The target was the glyoxalase/fosfomycin resistance/dioxygenase domain-containing protein from Erysipelotrichaceae bacterium.

Target sequence: MIQFMNYIDFNGNALAAVEFYTEVFKLDKPKMFLYKDVPTHSPTTPETENLIAHANLKIGDFTLMFSDTPPGKPVKIGENLTLFVQFDNLDEQKAVYDKLKVNARVIIPLSETYWSKSYTYLIDQFEIGWQLDYVEPEKQI

Starting minibinder sequence: SADEERLERLKREKLRLLDALQRAEREGAPEEEIERIYDAHRIVRRAAYAQAHRVGGGVEAANEAIAAMLEEDREFWRRRQ

In silico complex, binder last:
């Protein structure tokens, strides 16, 4: 059985990203495990002690895991991967979009397309790519 | 379960690498060697955290397991100082 999870590395701003997505998706405050909590050969400094060693957010059935790279070991940030999120509620999609778009590069503003009643594509303030798509909920019997 | 057995194997390897890191620093190993052990430990630690999510099936259970791992790691480190 395949289980899919994402581990996103940041260059020192993972805490800000976790707090932002917690608000965007209206999640409970996550447990954050900090660099100072992980034993290592050298002590943390004021600049490193609050870096994120591990945090996670569950959005629907999907888990995002977060960490900061160690100082001096930056990750190269690319544009070629996006998180595709489907909603069955237009108000929820709009609320998420309104928060994600703050300081974002909006490639396609939230709008109707020929194939989706409501769709957007943006790169957010943490350089994470998002596609938000509305799908009609199935009726229940 | 196989997932629980894998978690236990990852936890043992994490502690082995933590011991190696502490020993390397205590013995004045070259910075490059310390960096290699640190990197290996970080890889295994993150794999153990991901495995905790697989075993627990939820964020709260995974967080409890991760907190327990960190406490075990800290106790291990203190005993060997």
């Amino acid at each position: 059985m395949i289980q899919f999870m994402n581990y996103i590395d940041f260059n020192g701003n993972a805490l800000a990203a976790v707090e932002f997505y917690t608000e965007v998706f209206k999640l409970d405050k996550p447990k954050m495990f900090l660099y100072k909590d992980v034993p290592t050969h050298s002590p943390t400094t004021p600049e490193t002690e609050n870096l994120i060693a591990h945090a996670n957010l569950k959005i629907g059935d999907f888990t995002l895991m977060f960490s900061d790279t160690p100082p001096g070991k930056p990750v190269k940030i690319g544009e070629n991967l996006t998180l595709f999120v489907q909603f069955d509620n237009l108000d929820e999609q709009k609320a998420v979009y309104d928060k994600l778009k703050v300081n974002a590069r909006v490639i396609i503003p939230l709008s109707e397309t020929y194939w989706s009643k409501s769709y957007t594509y943006l790169i957010d303030q943490f350089e994470i790519g998002w596609q938000l798509d509305y799908v009609e909920p199935e009726k229940q019997i | 379960s196989a997932d629980e057995e894998r978690l236990e194997r990852l936890k043992r390897e994490k502690l082995r690498l933590l011991d190696a890191l502490q020993r390397a620093e205590r013995e004045g190993a070259p910075e490059e060697e310390i960096e290699r052990i640190y990197d290996a430990h970080r890889i295994v630690r993150r794999a153990a955290y991901a495995q905790a999510h697989r075993v627990g099936g939820g964020v709260e259970a995974a967080n409890e397991a991760i907190a327990a791992m960190l406490e075990e790691d800290r106790e291990f480190w203190r005993r060997r100082q």

All structures and effects on binding described here were predicted by computation, and none was measured.

## Mutant 1: D73L

D73, in the binder's third helix, rested against target P39. With leucine there, the mutant came out far behind the starting design, which remained the baseline. The prediction gave no reliable placement on the target. Leucine is close to aspartate in size, so the charge or polarity may have mattered.

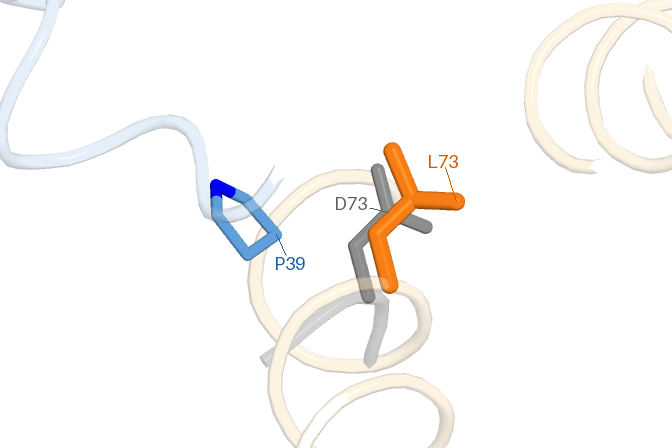
D73L beside target P39, with the old side chain in gray, the new one in orange and the target in blue. Throughout, dashed lines are the polar contacts of just the one model drawn; the text follows the consensus of the predictions, so the two can differ.

## Mutant 2: E25N+R74W

In the first helix, binder E25 touched target H41, while in the third, R74 met target P39 and hydrogen-bonded to the D37 backbone. The prediction put this mutant ahead, and it became the baseline. N25 added a hydrogen bond to the target's H41 backbone. W74 kept the backbone bond and spread across target D37, V38 and P39, a loop that plausibly suited its broad ring. Either mutation could have supplied the gain.

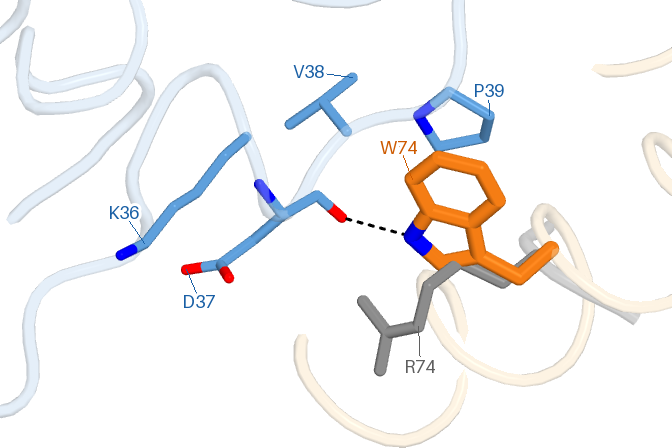
R74W with target K36, D37, V38 and P39.

## Mutant 3: A50K+I66W

Binder A50, in the second helix, only grazed target M5 and M65, and I66, in the third, lay against target F33. The pair came out behind the baseline in the prediction. K50 reached target Y7, and W66 added target H54 and N56. Partly burying a charge or fitting in a bulky ring may have cost more than these contacts returned.

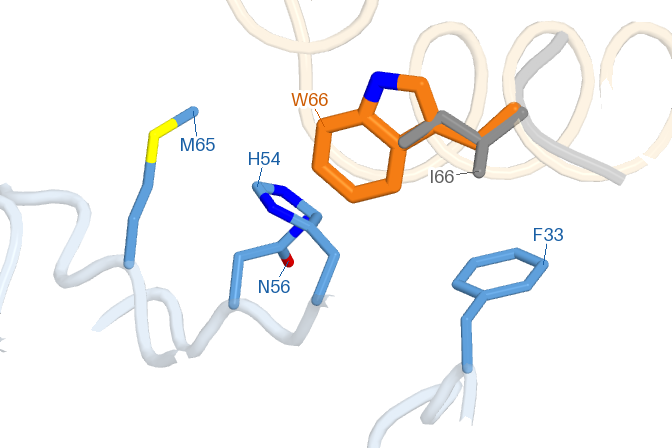
I66W with target F33, H54, N56 and M65.

## Mutant 4: V59L+D73E

These third-helix mutations replaced V59, which touched target N56, and D73, which touched target P39. In the prediction the mutant fell behind. L59 extended to target K58 as well, and E73 stayed on P39, so the contacts did not explain the loss.

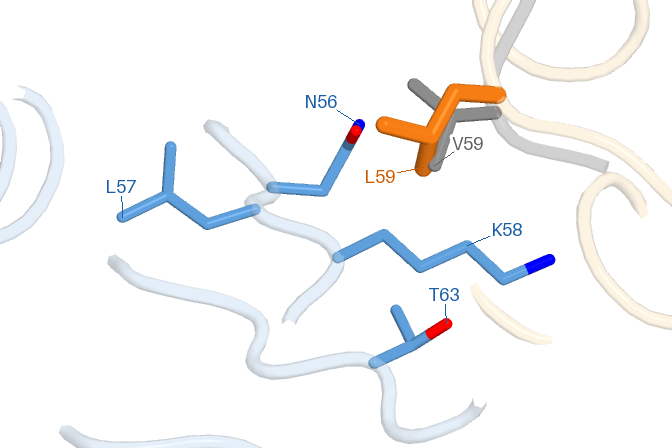
V59L with target N56, L57, K58 and T63.

## Mutant 5: D73V

Valine replaced binder D73, the aspartate next to target P39. This mutant came out far behind, with no dependable bound arrangement predicted. Leucine had done the same, whereas the glutamate mutant stayed docked, which suggested a need for an acidic side chain.

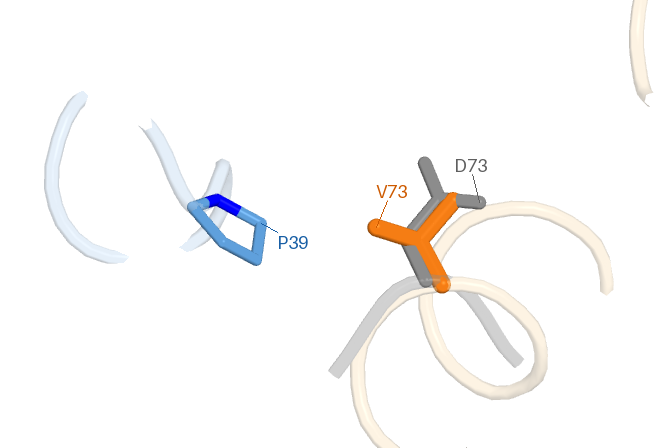
D73V beside target P39.

## Mutant 6: R45F+V59Y

Binder R45, in the second helix, leaned on target V38, and V59 on target N56. The prediction placed the double mutant behind the baseline. F45 turned to target H54, Y59 only brushed target N56 and T63, and binder R46 lost its hydrogen bond to target S67. One or both rings may have shifted the helices on the target.

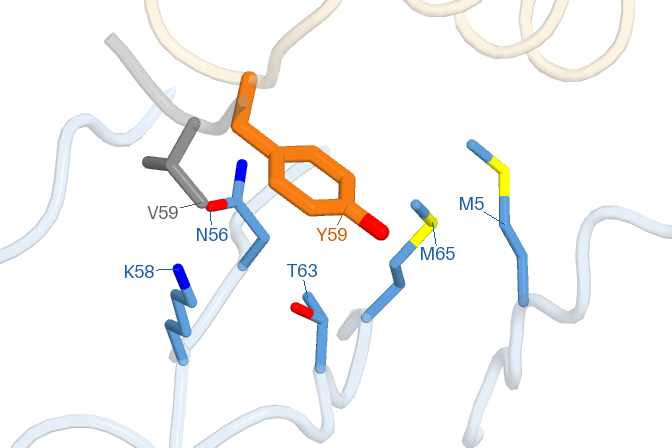
V59Y with target M5, N56, K58, T63 and M65.

## Mutant 7: L21K+R46Y

In the first helix, binder L21 covered target T40 and H41. In the second, R46 lay against target Y7, with a salt bridge to D9 and a hydrogen bond to S67. The mutant came out far behind in the prediction and could not be placed with confidence. Tyrosine cannot form that salt bridge, and lysine brought charge to a packing position, so either could have been responsible.

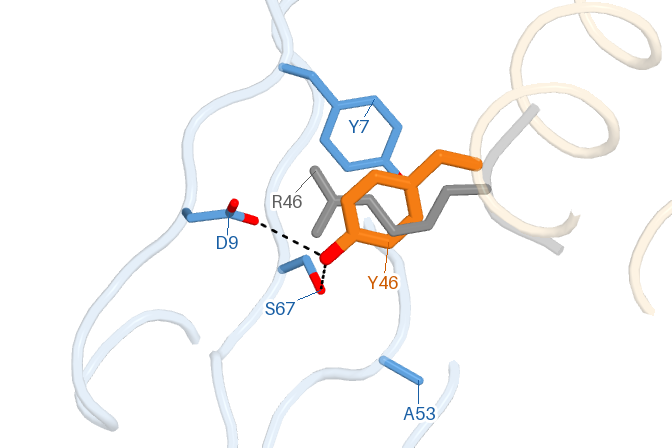
R46Y with target Y7, D9, A53 and S67.

## Mutant 8: R42W+A50I

Binder R42, in the second helix, touched target P70 and hydrogen-bonded to S67 and the D68 backbone, while A50 scarcely reached target M5 and M65. The pair came out ahead in the prediction and was carried forward. W42 gave up those hydrogen bonds but stayed on P70, and I50 met target Y7. Aromatic rings often stack well on proline, and better nonpolar packing at either site may have outweighed the lost bonds.

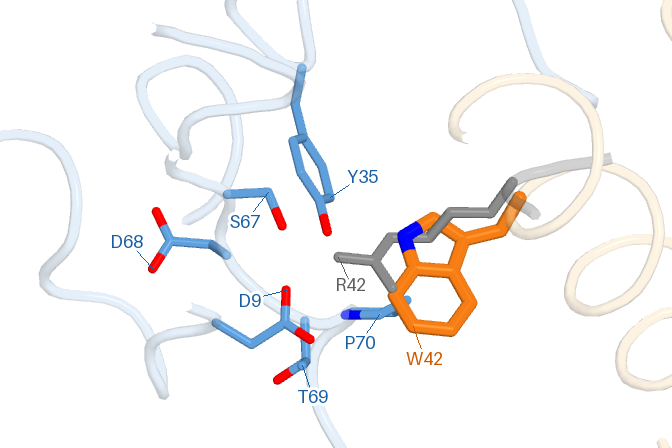
R42W with target D9, Y35, S67, D68, T69 and P70.

## Mutant 9: V59I

Binder V59, resting on target N56, was enlarged to isoleucine. The prediction was about level, so the baseline stood. I59 also reached target L57 and K58, but extra packing there apparently offered little.

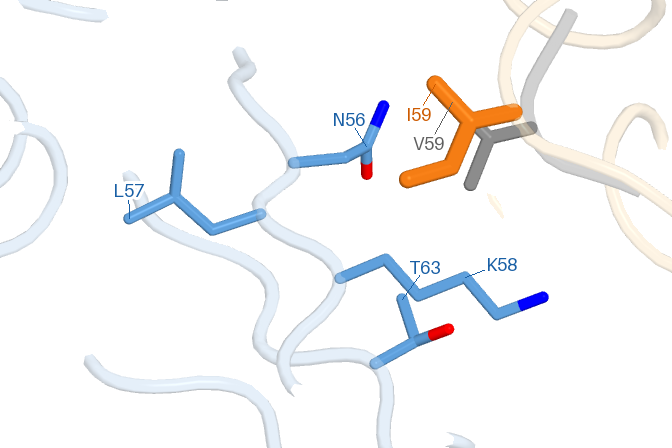
V59I with target N56, L57, K58 and T63.

## Mutant 10: H53N+D73R

Binder H53, in the second helix, hydrogen-bonded to target H54 and touched N56 and M65, while D73 adjoined target P39. Together the mutations came out far behind in the prediction, and no convincing complex emerged. The earlier results at position 73 made the charge reversal the likelier cause, although this pair could not establish that.

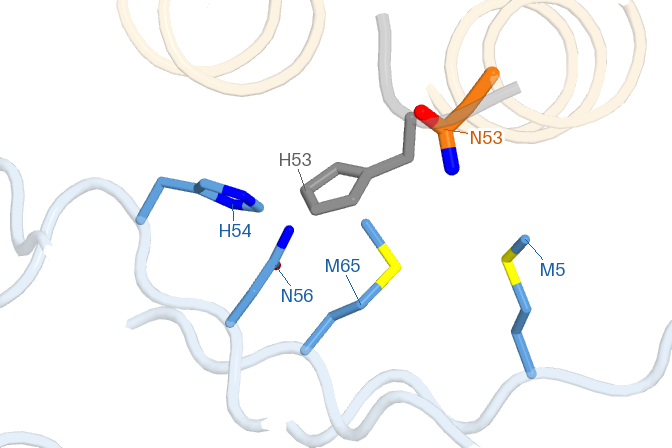
H53N with target M5, H54, N56 and M65.

## Mutant 11: A67Y+W74F

In the third helix, binder A67 touched target F33, and W74 spanned target D37 to P39 with a hydrogen bond to the D37 backbone. The prediction left this mutant far behind. Both new rings kept the same packing partners, but F74, lacking tryptophan's ring NH, lost the hydrogen bond. That loss was a plausible cause, though the bulk of Y67 could have contributed.

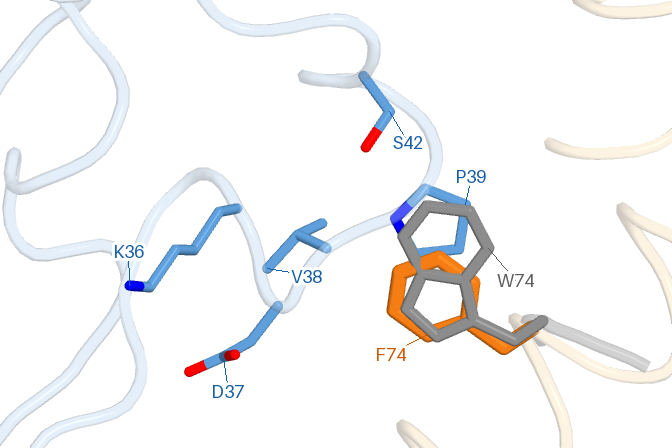
W74F with target K36, D37, V38, P39 and S42.

## Mutant 12: A67Q

Glutamine replaced binder A67 against target F33. The mutant finished about even with the baseline in the prediction and was not kept. Q67 preserved the contact, suggesting room for a longer, flexible side chain but no reward for it.

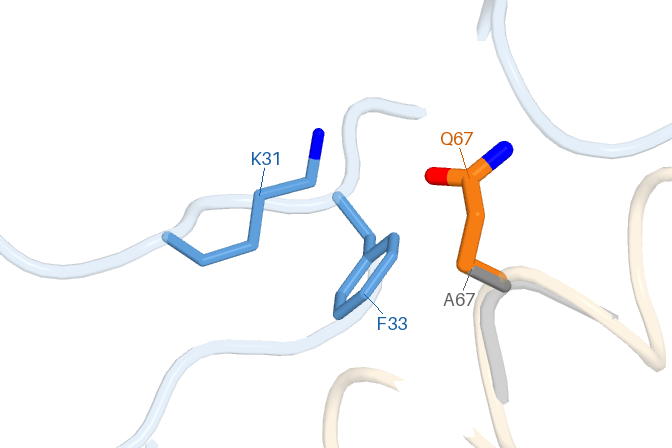
A67Q with target K31 and F33.

## Mutant 13: N25R+W74R

Binder N25 hydrogen-bonded to the backbone of target H41, and W74 covered target D37, V38 and P39. With arginine at both sites, the design came out far behind in the prediction. The backbone bonds at both sites survived, but R74 packed only against P39, and binder L18, Y38 and W77 lost contacts with target T40. Thinner coverage of the loop probably hurt, although the added charges may also have mattered.

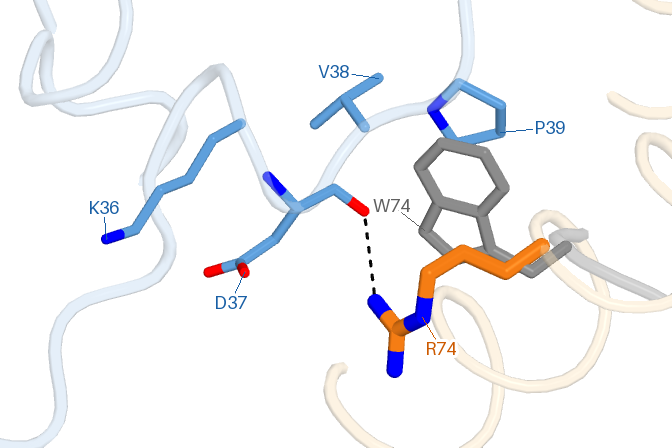
W74R with target K36, D37, V38 and P39.

## Mutant 14: L18K+R46M

Binder L18, in the first helix, sat on target P39 and T40, while R46 touched target Y7 and paired with D9. This mutant trailed far behind in the prediction, and its position on the target was uncertain. As in mutant 7, removal of the salt bridge coincided with a lysine at a leucine site, so the effects could not be separated.

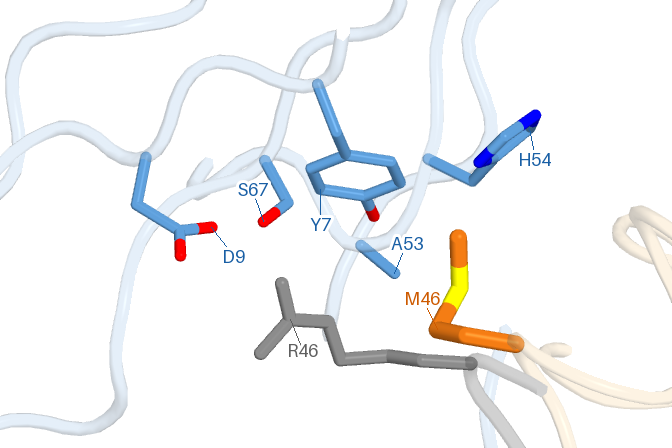
R46M, with the mutant laid onto the earlier design's pose, beside target Y7, D9, A53, H54 and S67.

## Mutant 15: W42I

Binder W42, lying on target P70, was changed to isoleucine. The mutant came out behind in the prediction. I42 still touched P70, but binder L18 lost target T40. Nonpolar character alone seemed insufficient, and the flat ring probably covered the proline better than a branched chain.

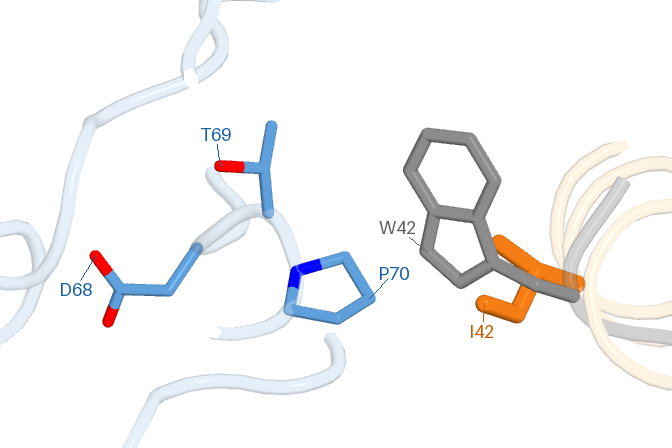
W42I with target D68, T69 and P70.

## Mutant 16: W74L

Leucine replaced binder W74, which lay along target D37, V38 and P39 and bonded to the D37 backbone. The prediction put it far behind. L74 retained only P39, and binder L70 lost target D37. This single mutation isolated the value of tryptophan, which likely lay in combining a wide surface with a hydrogen-bond donor.

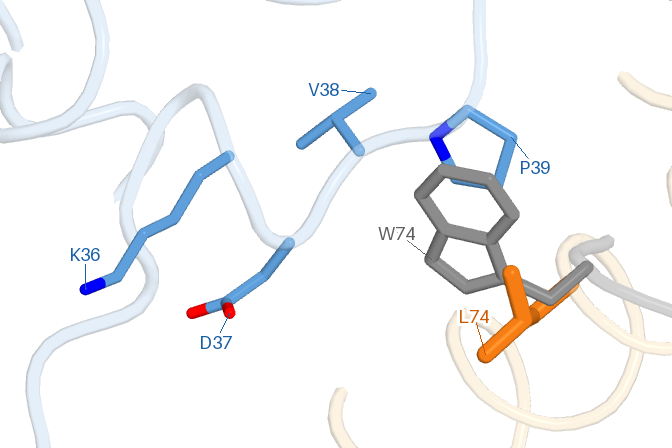
W74L with target K36, D37, V38 and P39.

## Mutant 17: L21A+N63K

Binder L21 contacted target T40 and H41, while N63, in the third helix, touched target K31 and F33 and hydrogen-bonded to N56. In the prediction, the pair fell far behind. A21 made no lasting contact, and binder N25 lost its bond to target H41. K63 lost the N56 bond and set a positive charge beside target K31. Either mutation offered a reasonable explanation.

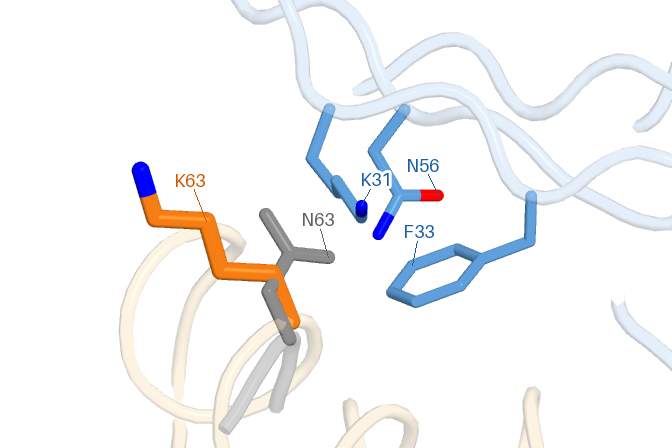
N63K with target K31, F33 and N56.

## Mutant 18: H53N

Binder H53, which bonded to target H54 and touched N56 and M65, was now mutated alone. The mutant came out ahead in the prediction and became the baseline. N53 hydrogen-bonded to target N56, binder I50 gained target M65, and binder I66 gained target H54. The smaller amide may have let its neighbors settle closer. The result also pointed to D73R as the liability in mutant 10.

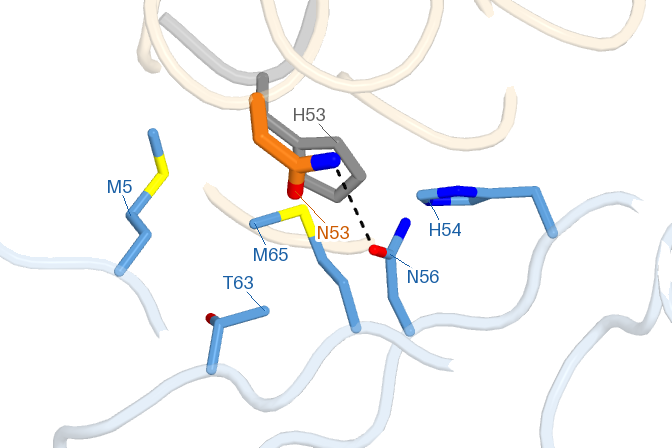
H53N with target M5, H54, N56, T63 and M65.

## Mutant 19: I34Y+L70Y

Binder I34, in the second helix, touched target H41, and L70, in the third, met target F33, D37 and V38. The mutant came out far behind in the prediction. Y70 kept the same partners, but Y34 only skimmed target T40, and binder L21 and N25 lost H41. Disrupted packing around that histidine seemed the likelier cause, though neither mutation was tested alone.

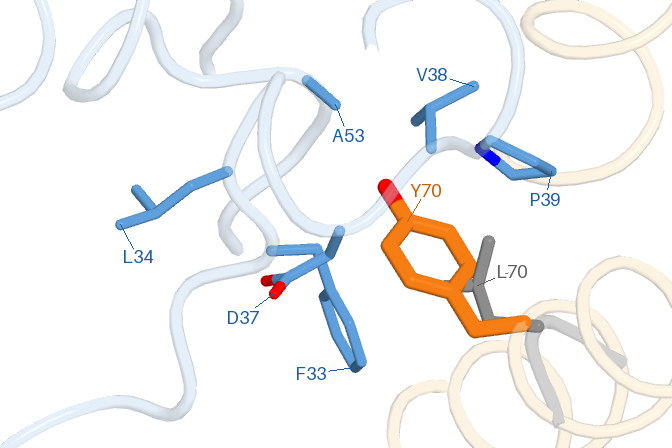
L70Y with target F33, L34, D37, V38, P39 and A53.

## The final design and the target's preferences

The best design was mutant 18, which carried E25N+R42W+A50I+H53N+R74W. It came out far ahead of the starting design in the prediction, with a confidently modelled interface.

Final sequence: SADEERLERLKREKLRLLDALQRANREGAPEEEIERIYDAHWIVRRAAYIQANRVGGGVEAANEAIAAMLEEDWEFWRRRQ

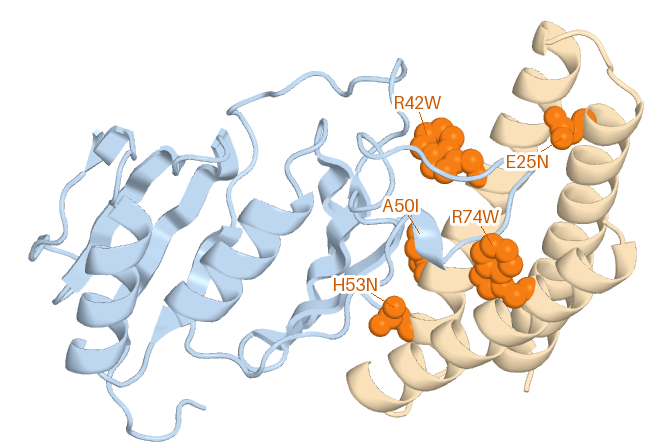
The final complex, with the target in pale blue, the binder in pale orange and the side chains that differ from the start as orange spheres.

The predictions favored a binder that enclosed the target's D37 to H41 segment. Tryptophan at binder position 74 had the clearest support, supplying both broad packing and a backbone hydrogen bond. Binder L18, L21, N25, I34 and L70 lined the same segment, although these positions were changed only in pairs. Position 73 favored aspartate, for reasons its contact with target P39 did not reveal.

Elsewhere, the predictions favored tryptophan at binder position 42 against target P70 and a small amide at 53 bonding to target N56. The best design also set nonpolar I50 on target Y7 and M65, paired R46 with target D9 and kept N63 bonded to target N56. Positions 59 and 67 tolerated modest enlargement without gain.

The changes to avoid, as predicted, were nonpolar or positive residues at 73 and smaller aliphatic replacements for the tryptophans at 42 and 74. Less certainly, the double mutants argued against losing R46, placing lysine at 18, 21, 50 or 63, and adding aromatic bulk at 34, 45, 59, 66, 67 or 70.